Our target is a nucleotidyltransferase domain-containing protein from Cyanophyceae, the cyanobacteria, and we may be looking at just one domain of it.

Here is the target: MISTSDRQILAEFANRLRGKFPKASIWAFGSRARGNAQPDSDLDICVVVDTLDRSSWKAISDIAWEVGFHHDLVITTIKYSRRQFEGSPHTASPLIHNILAEGIAA

And here is the starting binder, a nanobody: QVQLVESGGGLVQAGGSLRLSCAASGSISSILARGWYRQAPGKQRELVAAINSYGSTLYADSVKGRFTLSRDNAKNTVYLQMNSLKPEDTAVYYCNVRGSSKYWGQGTQVTVSS

Backbone model:
Amino acid sequence: MISTSDRQILAEFANRLRGKFPKASIWAFGSRARGNAQPDSDLDICVVVDTLDRSSWKAISDIAWEVGFHHDLVITTIKYSRRQFEGSPHTASPLIHNILAEGIAA
Amino acid sequence: QVQLVESGGGLVQAGGSLRLSCAASGSISSILARGWYRQAPGKQRELVAAINSYGSTLYADSVKGRFTLSRDNAKNTVYLQMNSLKPEDTAVYYCNVRGSSKYWGQGTQVTVSS
């Protein structure tokens, strides 16, 4: 079960990200989303945007850096374009299935 | 293992400038971020400025436009140029390295007199 603190950090991340990418899909996943994280574990976040290029990649990474640093937490992102996330090979991915089944949507 | 040595603190009149340095020694295998925090008497330690491995910087709102963080990777050193200092900037300044672990310096006193 995700902690209240981690849920608030996820919400802050999502709010800032949607300021640049209003249609972004965002989930927390990994040990913090499952509630079995160590105190120094990363907060793992999956981000899906319409177009993933150098510019959007950097913008997402910078938001993760800024929010994480403010909260003394490493935020690690896995990033997909909408096409990648919803495409046939990626929909068969065990990681994508786990995020959709057990991730914490923001 | 990792040691951080701050220098450059001191007493300065309001409107003045100081340059803080933080040299790291020892083995640092993965550096994610380096920066400066400060703590005034009776207050919590707060972020001042940080720089990540890609060169992106972050500043507290209270210091934006007055303080500049830079780094010299060859010397394994970060610098904080502090201009237009105010009495409210008076604090102990701590350098910080975030990597596989977090490392803190011993702190350097900055005192800004009116």
């Amino acid at each position: 079960m995700i902690s209240t603190s981690d849920r608030q950090i996820l919400a802050e991340f999502a709010n800032r990200l949607r300021g640049k990418f209003p249609k972004a899909s965002i989930w927390a996943f990994g040990s913090r989303a499952r509630g079995n994280a160590q105190p120094d574990s990363d907060l793992d976040i999956c981000v899906v945007v319409d177009t993933l290029d150098r510019s959007s990649w950097k913008a997402i990474s910078d938001i993760a850096w800024e929010v994480g640093f403010h909260h003394d937490l490493v935020i690690t992102t896995i990033k997909y374009s909408r096409r990648q996330f919803e495409g046939s090979p990626h929909t068969a991915s065990p990681l994508i299935h786990n995020i959709l089944a057990e991730g914490i949507a923001a | 293992q990792v040691q951080l040595v701050e220098s450059g603190g001191g007493l300065v009149q309001a409107g003045g400038s100081l340059r803080l340095s933080c040299a790291a020694s020892g083995s640092i295998s993965s550096i994610l971020a380096r920066g400066w925090y400060r703590q005034a008497p009776g207050k919590q330690r707060e972020l001042v400025a940080a720089i990540n491995s890609y060169g992106s910087t972050l500043y507290a709102d209270s210091v934006k436009g007055r303080f500049t963080l830079s780094r010299d990777n060859a010397k394994n050193t970060v610098y904080l140029q502090m201009n237009s200092l105010k009495p409210e900037d008076t604090a102990v300044y701590y350098c910080n390295v975030r990597g596989s672990s977090k490392y803190w310096g011993q702190g350097t006193q900055v005192t800004v007199s009116s």

The site combines a helical stretch with nearby loops and a strand. We number each chain sequentially, without an antibody numbering scheme. Every structure and binding effect here is computed, not measured.

Each candidate is compared with the parent sequence, meaning the best design so far. That is initially the starting nanobody, which cannot be placed reliably on the target.

## Candidate 1: L32→M and A50→Y

The variant with L32→M in CDR1 and A50→Y in CDR2 is predicted to bind less strongly. Methionine keeps position 32 greasy, while tyrosine puts a large ring where a methyl group was. Neither design has a dependable pose, so we cannot trace the loss to either mutation.

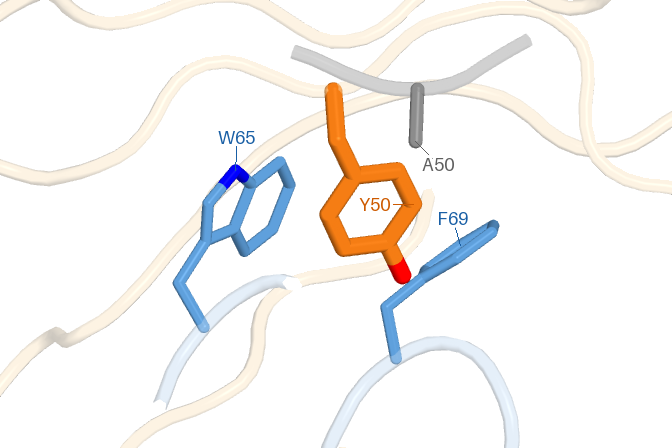
A50→Y is shown with target W65 and F69; in the close-ups, the old side chain is gray, the new one orange and the target's residues blue. Here and below, any dashes link polar atoms that lie close in one sampled model; the text follows the consensus of the predictions, so the two can differ.

## Candidate 2: N52→E

Carrying N52→E in CDR2, the binder is predicted to bind worse than the parent sequence. A neutral amide becomes a longer, negatively charged side chain. Its placement remains uncertain, so contacts offer no explanation.

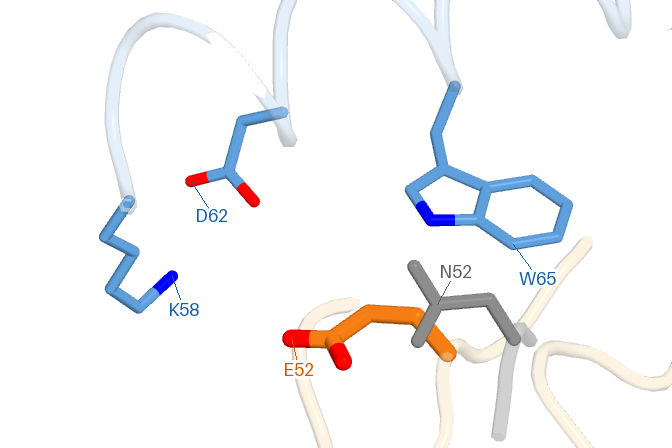
N52→E is shown with target K58, D62 and W65.

## Candidate 3: L32→I and R98→I

Together, L32→I in CDR1 and R98→I in CDR3 are expected to weaken binding. Both introduce branching close to the backbone, and the second removes a positive charge. We have no trustworthy interface to inspect and cannot separate their effects.

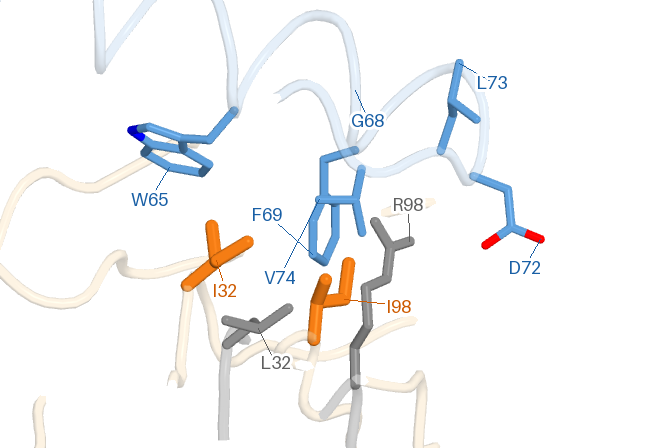
R98→I and L32→I appear with target W65, G68, F69, D72, L73 and V74.

## Candidate 4: L58→R

For L58→R in CDR2, the prediction is weakened binding. A hydrophobic side chain gives way to a long, charged one, but the binding mode stays unresolved, and so does the cause.

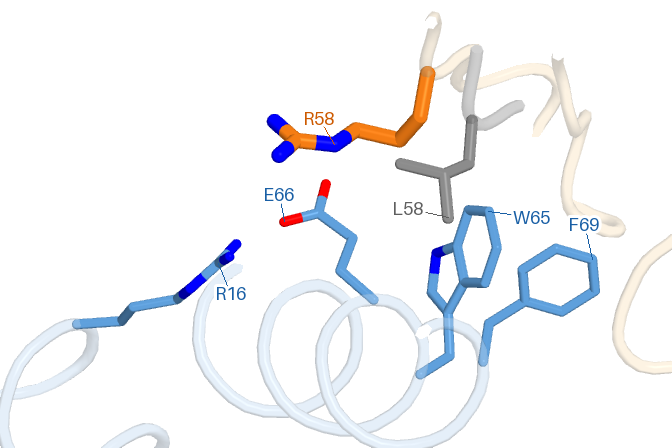
L58→R is shown with target R16, W65, E66 and F69.

## Candidate 5: Y54→I

The Y54→I variant shows poorer predicted binding. This CDR2 mutation trades an aromatic ring and its hydroxyl for a smaller aliphatic group. Again, there are no reliable contacts to compare.

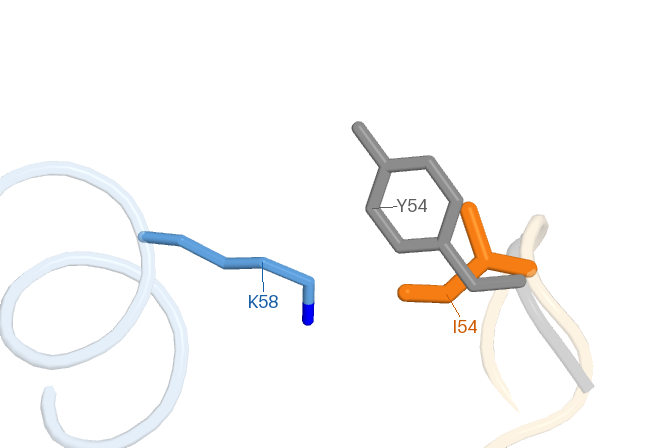
Y54→I appears with target K58, with the old binder laid onto the new pose.

## Candidate 6: A33→I

Judged against the parent sequence, the A33→I variant has a looser modelled hold on the target. Isoleucine adds bulk to CDR1, though without a settled pose we cannot tell whether crowding is responsible. We keep the starting sequence.

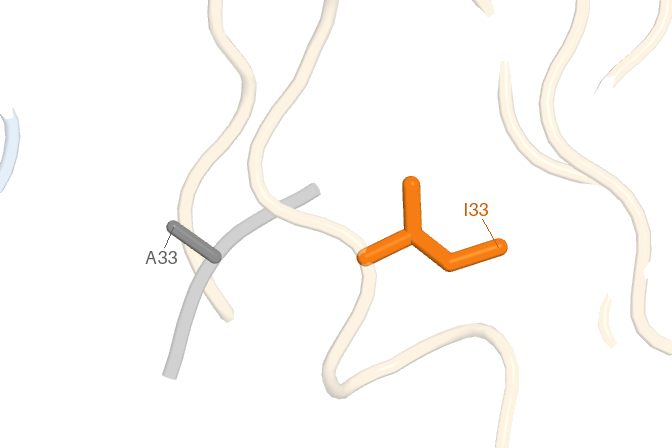
A33→I is shown with the old binder laid onto the new pose and no target residue close enough to draw.

## Candidate 7: Y54→W

The Y54→W variant is predicted to bind more strongly. For the first time we have a credible pose: the new CDR2 tryptophan lies against target W57, S61 and W65 and forms a hydrogen bond with target D62. Its indole offers a broad face for packing and an NH that can donate to a carboxylate, a combination that plausibly suits this helix better than tyrosine or isoleucine. This becomes the parent sequence.

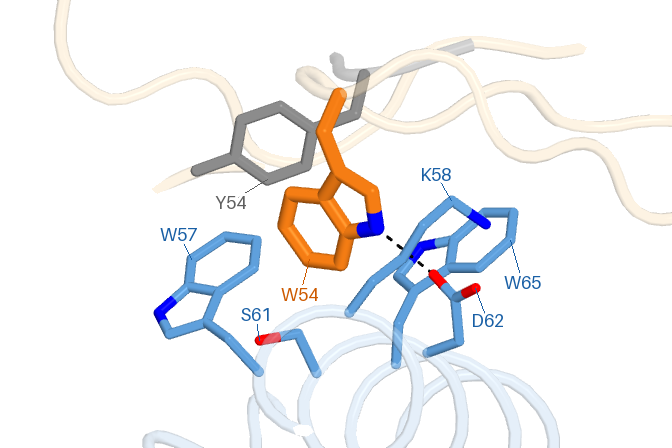
Y54→W is shown with target W57, K58, S61, D62 and W65.

## Candidate 8: L32→I and K102→I

With L32→I in CDR1 and K102→I in CDR3, the binder is expected to bind worse. In the parent sequence, L32 touches target V74, while K102 rests against target D72 and makes a salt bridge with it. The variant loses its defined pose. Isoleucine cannot replace that charge pairing, but the change at position 32 may also contribute.

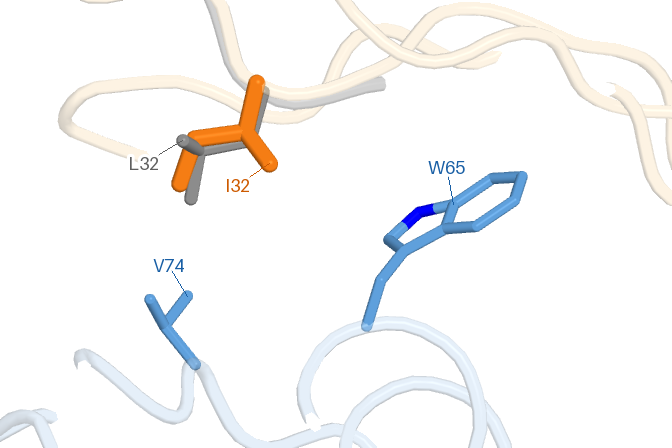
L32→I is shown with target W65 and V74.

## Candidate 9: W54→Y and L58→Q

Combining W54→Y and L58→Q in CDR2 greatly weakens predicted binding. The parent's W54 has its packing and hydrogen bond along the helix, and its L58 leans on target W65 and E66. With a smaller ring at one position and a polar amide at the other, the pose becomes uncertain. We already know that tyrosine fares worse at 54, but glutamine's share is unknown.

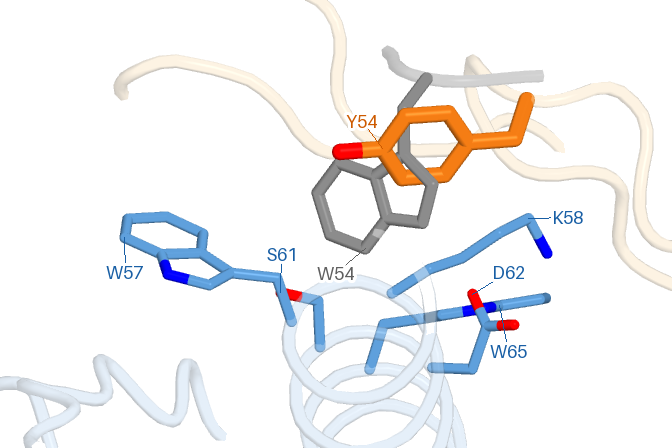
W54→Y is shown with target W57, K58, S61, D62 and W65.

## Candidate 10: S56→L

For S56→L in CDR2, the computed verdict is much weaker binding. Serine makes hydrogen bonds with target K58 and D62, whereas the leucine variant has no convincing placement. Leucine lacks a hydroxyl and needs more room, so it is likely a poor neighbour for these charged residues.

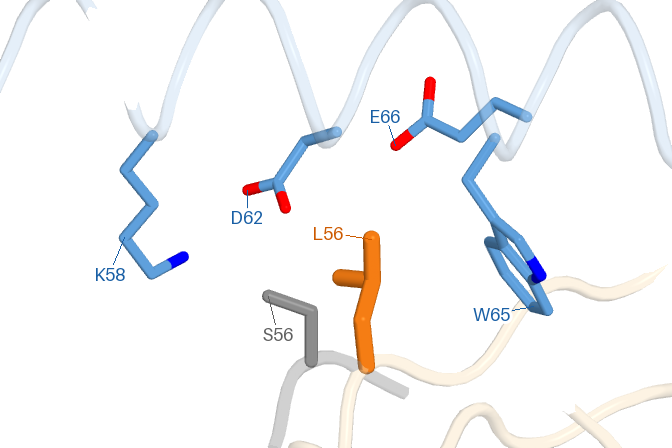
S56→L is shown with target K58, D62, W65 and E66.

## Candidate 11: L58→R

The L58→R variant, now made with W54 present, shows poorer predicted binding. Leucine's packing against target W65 and E66 gives way to an unresolved pose. We might imagine arginine pairing with that glutamate, but no such benefit emerges. A long, charged side chain may be awkward beside the target's tryptophan.

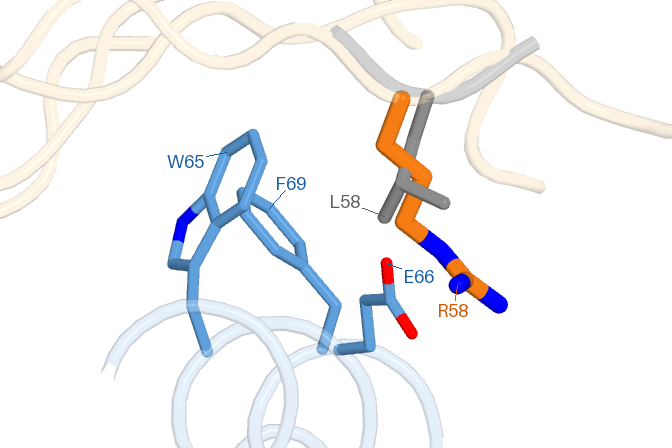
L58→R is shown with target W65, E66 and F69.

## Candidate 12: L32→N

Compared with the parent sequence, the L32→N variant has a firmer predicted grip. Leucine's contact with target V74 is replaced by a backbone hydrogen bond between this CDR1 residue and target W65. Since the bond involves backbone, the gain may reflect how the loop sits more than any specific need for an amide. We carry N32 forward alongside W54.

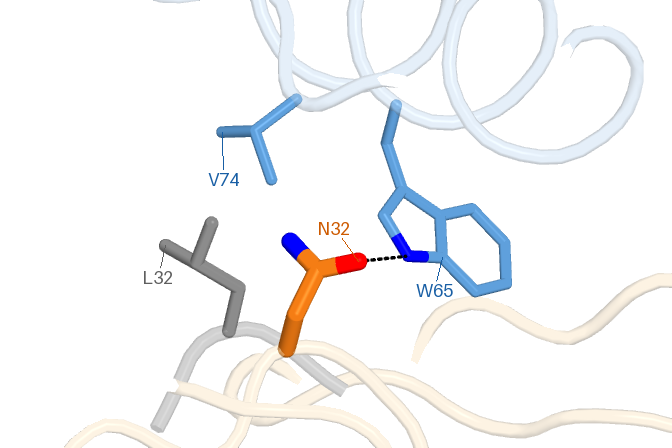
L32→N is shown with target W65 and V74.

## Candidate 13: W54→F

The W54→F variant is expected to bind far less strongly. In this parent, W54 packs against target S61 and W65 and hydrogen bonds to target D62; with phenylalanine, the binder can no longer be placed with confidence. Aromatic character alone seems insufficient. Tyrosine also falls short despite having a donor, suggesting that the indole's size and geometry matter.

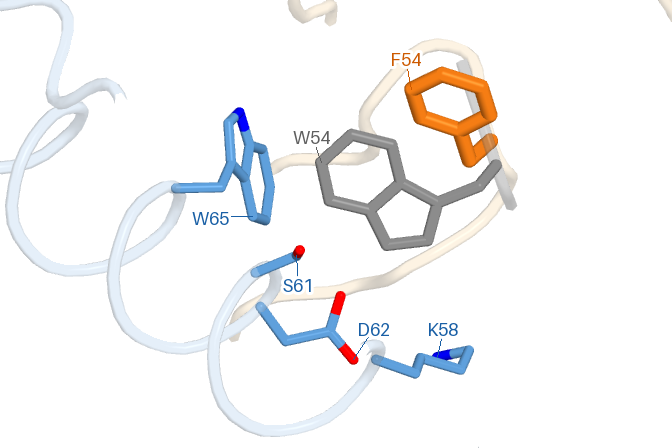
W54→F is shown with target K58, S61, D62 and W65.

## Candidate 14: L58→A and R98→L

Carrying L58→A in CDR2 and R98→L in CDR3, the binder is predicted to bind better, and its pose shifts. Alanine keeps the contacts with target W65 and F69 that L58 makes in this parent. Position 98 gives up arginine's packing on target F69 and salt bridge with target D72, and leucine instead nestles against target W65, L73 and V74.

Elsewhere, the binder's framework residues Y37 and L47 now touch target D72, with Y37 adding a hydrogen bond. The binder loses N32's backbone bond to target W65, A33's contact with target F69 and W54's contact with target S61. A smaller residue at 58 and a hydrophobic one at 98 may permit a better overall fit, but neither can take the credit alone. Both enter the parent sequence.

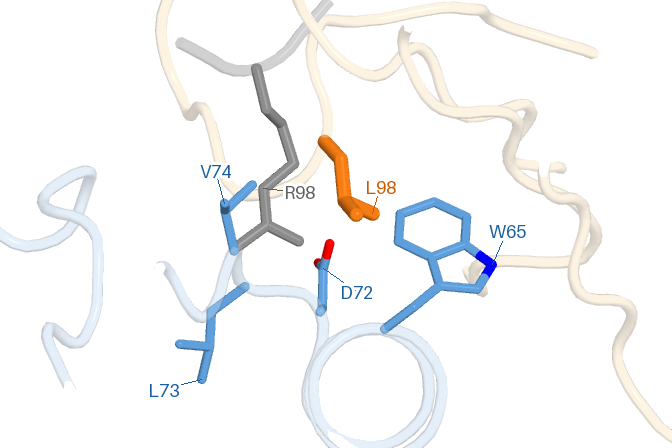
R98→L appears with target W65, D72, L73 and V74, with the old binder laid onto the new pose.

## Candidate 15: A58→N

Introducing A58→N in CDR2 is expected to weaken binding. Alanine touches both target W65 and F69, while asparagine keeps only F69. As with arginine earlier, a polar group seems a poor match for this aromatic surface. Alanine stays.

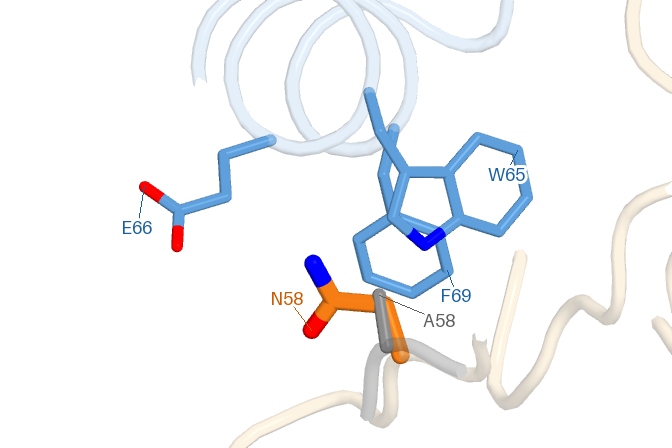
A58→N is shown with target W65, E66 and F69.

## Candidate 16: L98→K

For L98→K in CDR3, the prediction is sharply weakened binding. Leucine sits against target W65, L73 and V74, and lysine leaves the pose undetermined. Although arginine here reaches target D72 in the earlier arrangement, the shifted pose puts this position against a hydrophobic patch, where a charge is probably costly.

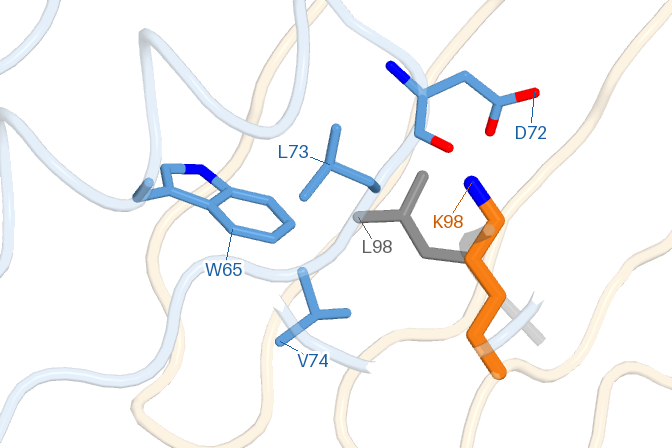
L98→K appears with target W65, D72, L73 and V74, with the variant laid onto the earlier design's pose.

## Candidate 17: A50→L and N52→D

The variant with A50→L and N52→D in CDR2 shows far poorer predicted binding. In the parent sequence, A50 fits against target W65 and F69, and N52 against target W65. The variant has no reliable pose. Added bulk at 50 or negative charge at 52 could disturb this packing, echoing the first two candidates, but the pair does not tell us which.

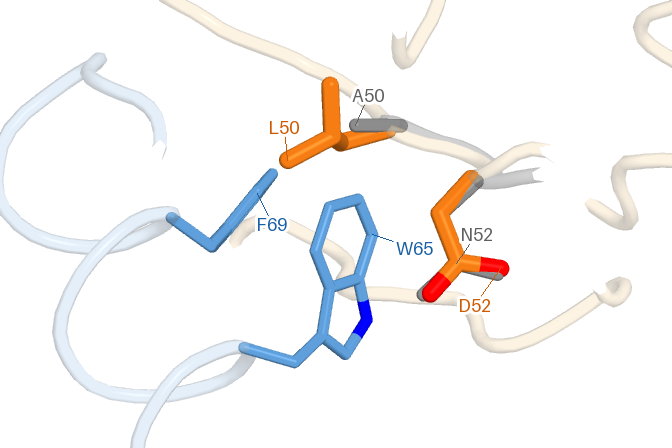
A50→L and N52→D appear with target W65 and F69, with the variant laid onto the earlier design's pose.

## What the target wants

The best design is candidate 14, with L32→N, Y54→W, L58→A and R98→L. Its predicted binding is far better than the start's, though the modelled interface is only moderately confident.

Its sequence is: QVQLVESGGGLVQAGGSLRLSCAASGSISSINARGWYRQAPGKQRELVAAINSWGSTAYADSVKGRFTLSRDNAKNTVYLQMNSLKPEDTAVYYCNVLGSSKYWGQGTQVTVSS

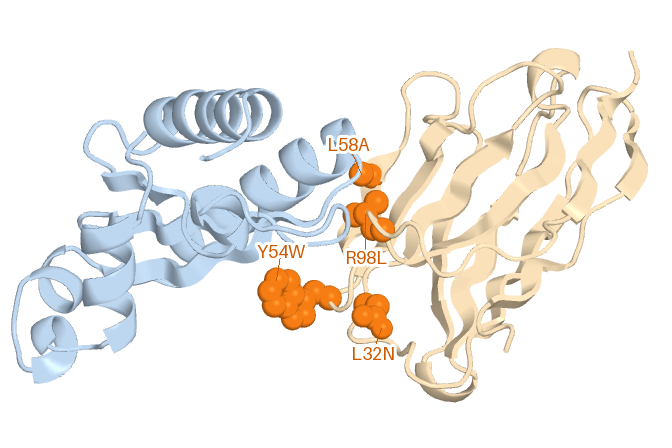
The whole final complex is shown with the target pale blue, the binder pale orange and the side chains that differ from the start as orange spheres.

The predictions favor a binder built around target W65 and F69. Binder A50 and A58 touch both rings, while A33, N52, S56 and L98 pack against W65 and T57 makes a backbone hydrogen bond to it. Small or neutral side chains appear to suit this surface, with leucine at 98 extending the packing to target L73 and V74.

At binder position 54, the preference is tryptophan, which ends up against target W57. Asparagine is favored over leucine at 32, although its hydrogen bond does not survive the shift in pose.

The target's acidic loop residues take polar partners. Target D72 forms hydrogen bonds with binder Y37 and the backbone at G99, and also touches binder L47. Target D40 bonds with binder S100 and S101. These contacts are modelled, but no candidate mutates those binder positions.

Finally, the predictions argue against smaller replacements for the binder's W54, arginine or asparagine at 58, lysine at 98, leucine at 56, isoleucine at 33 and an acid at 52. Bulk at 50 also looks unfavorable, though that evidence comes only from paired mutations.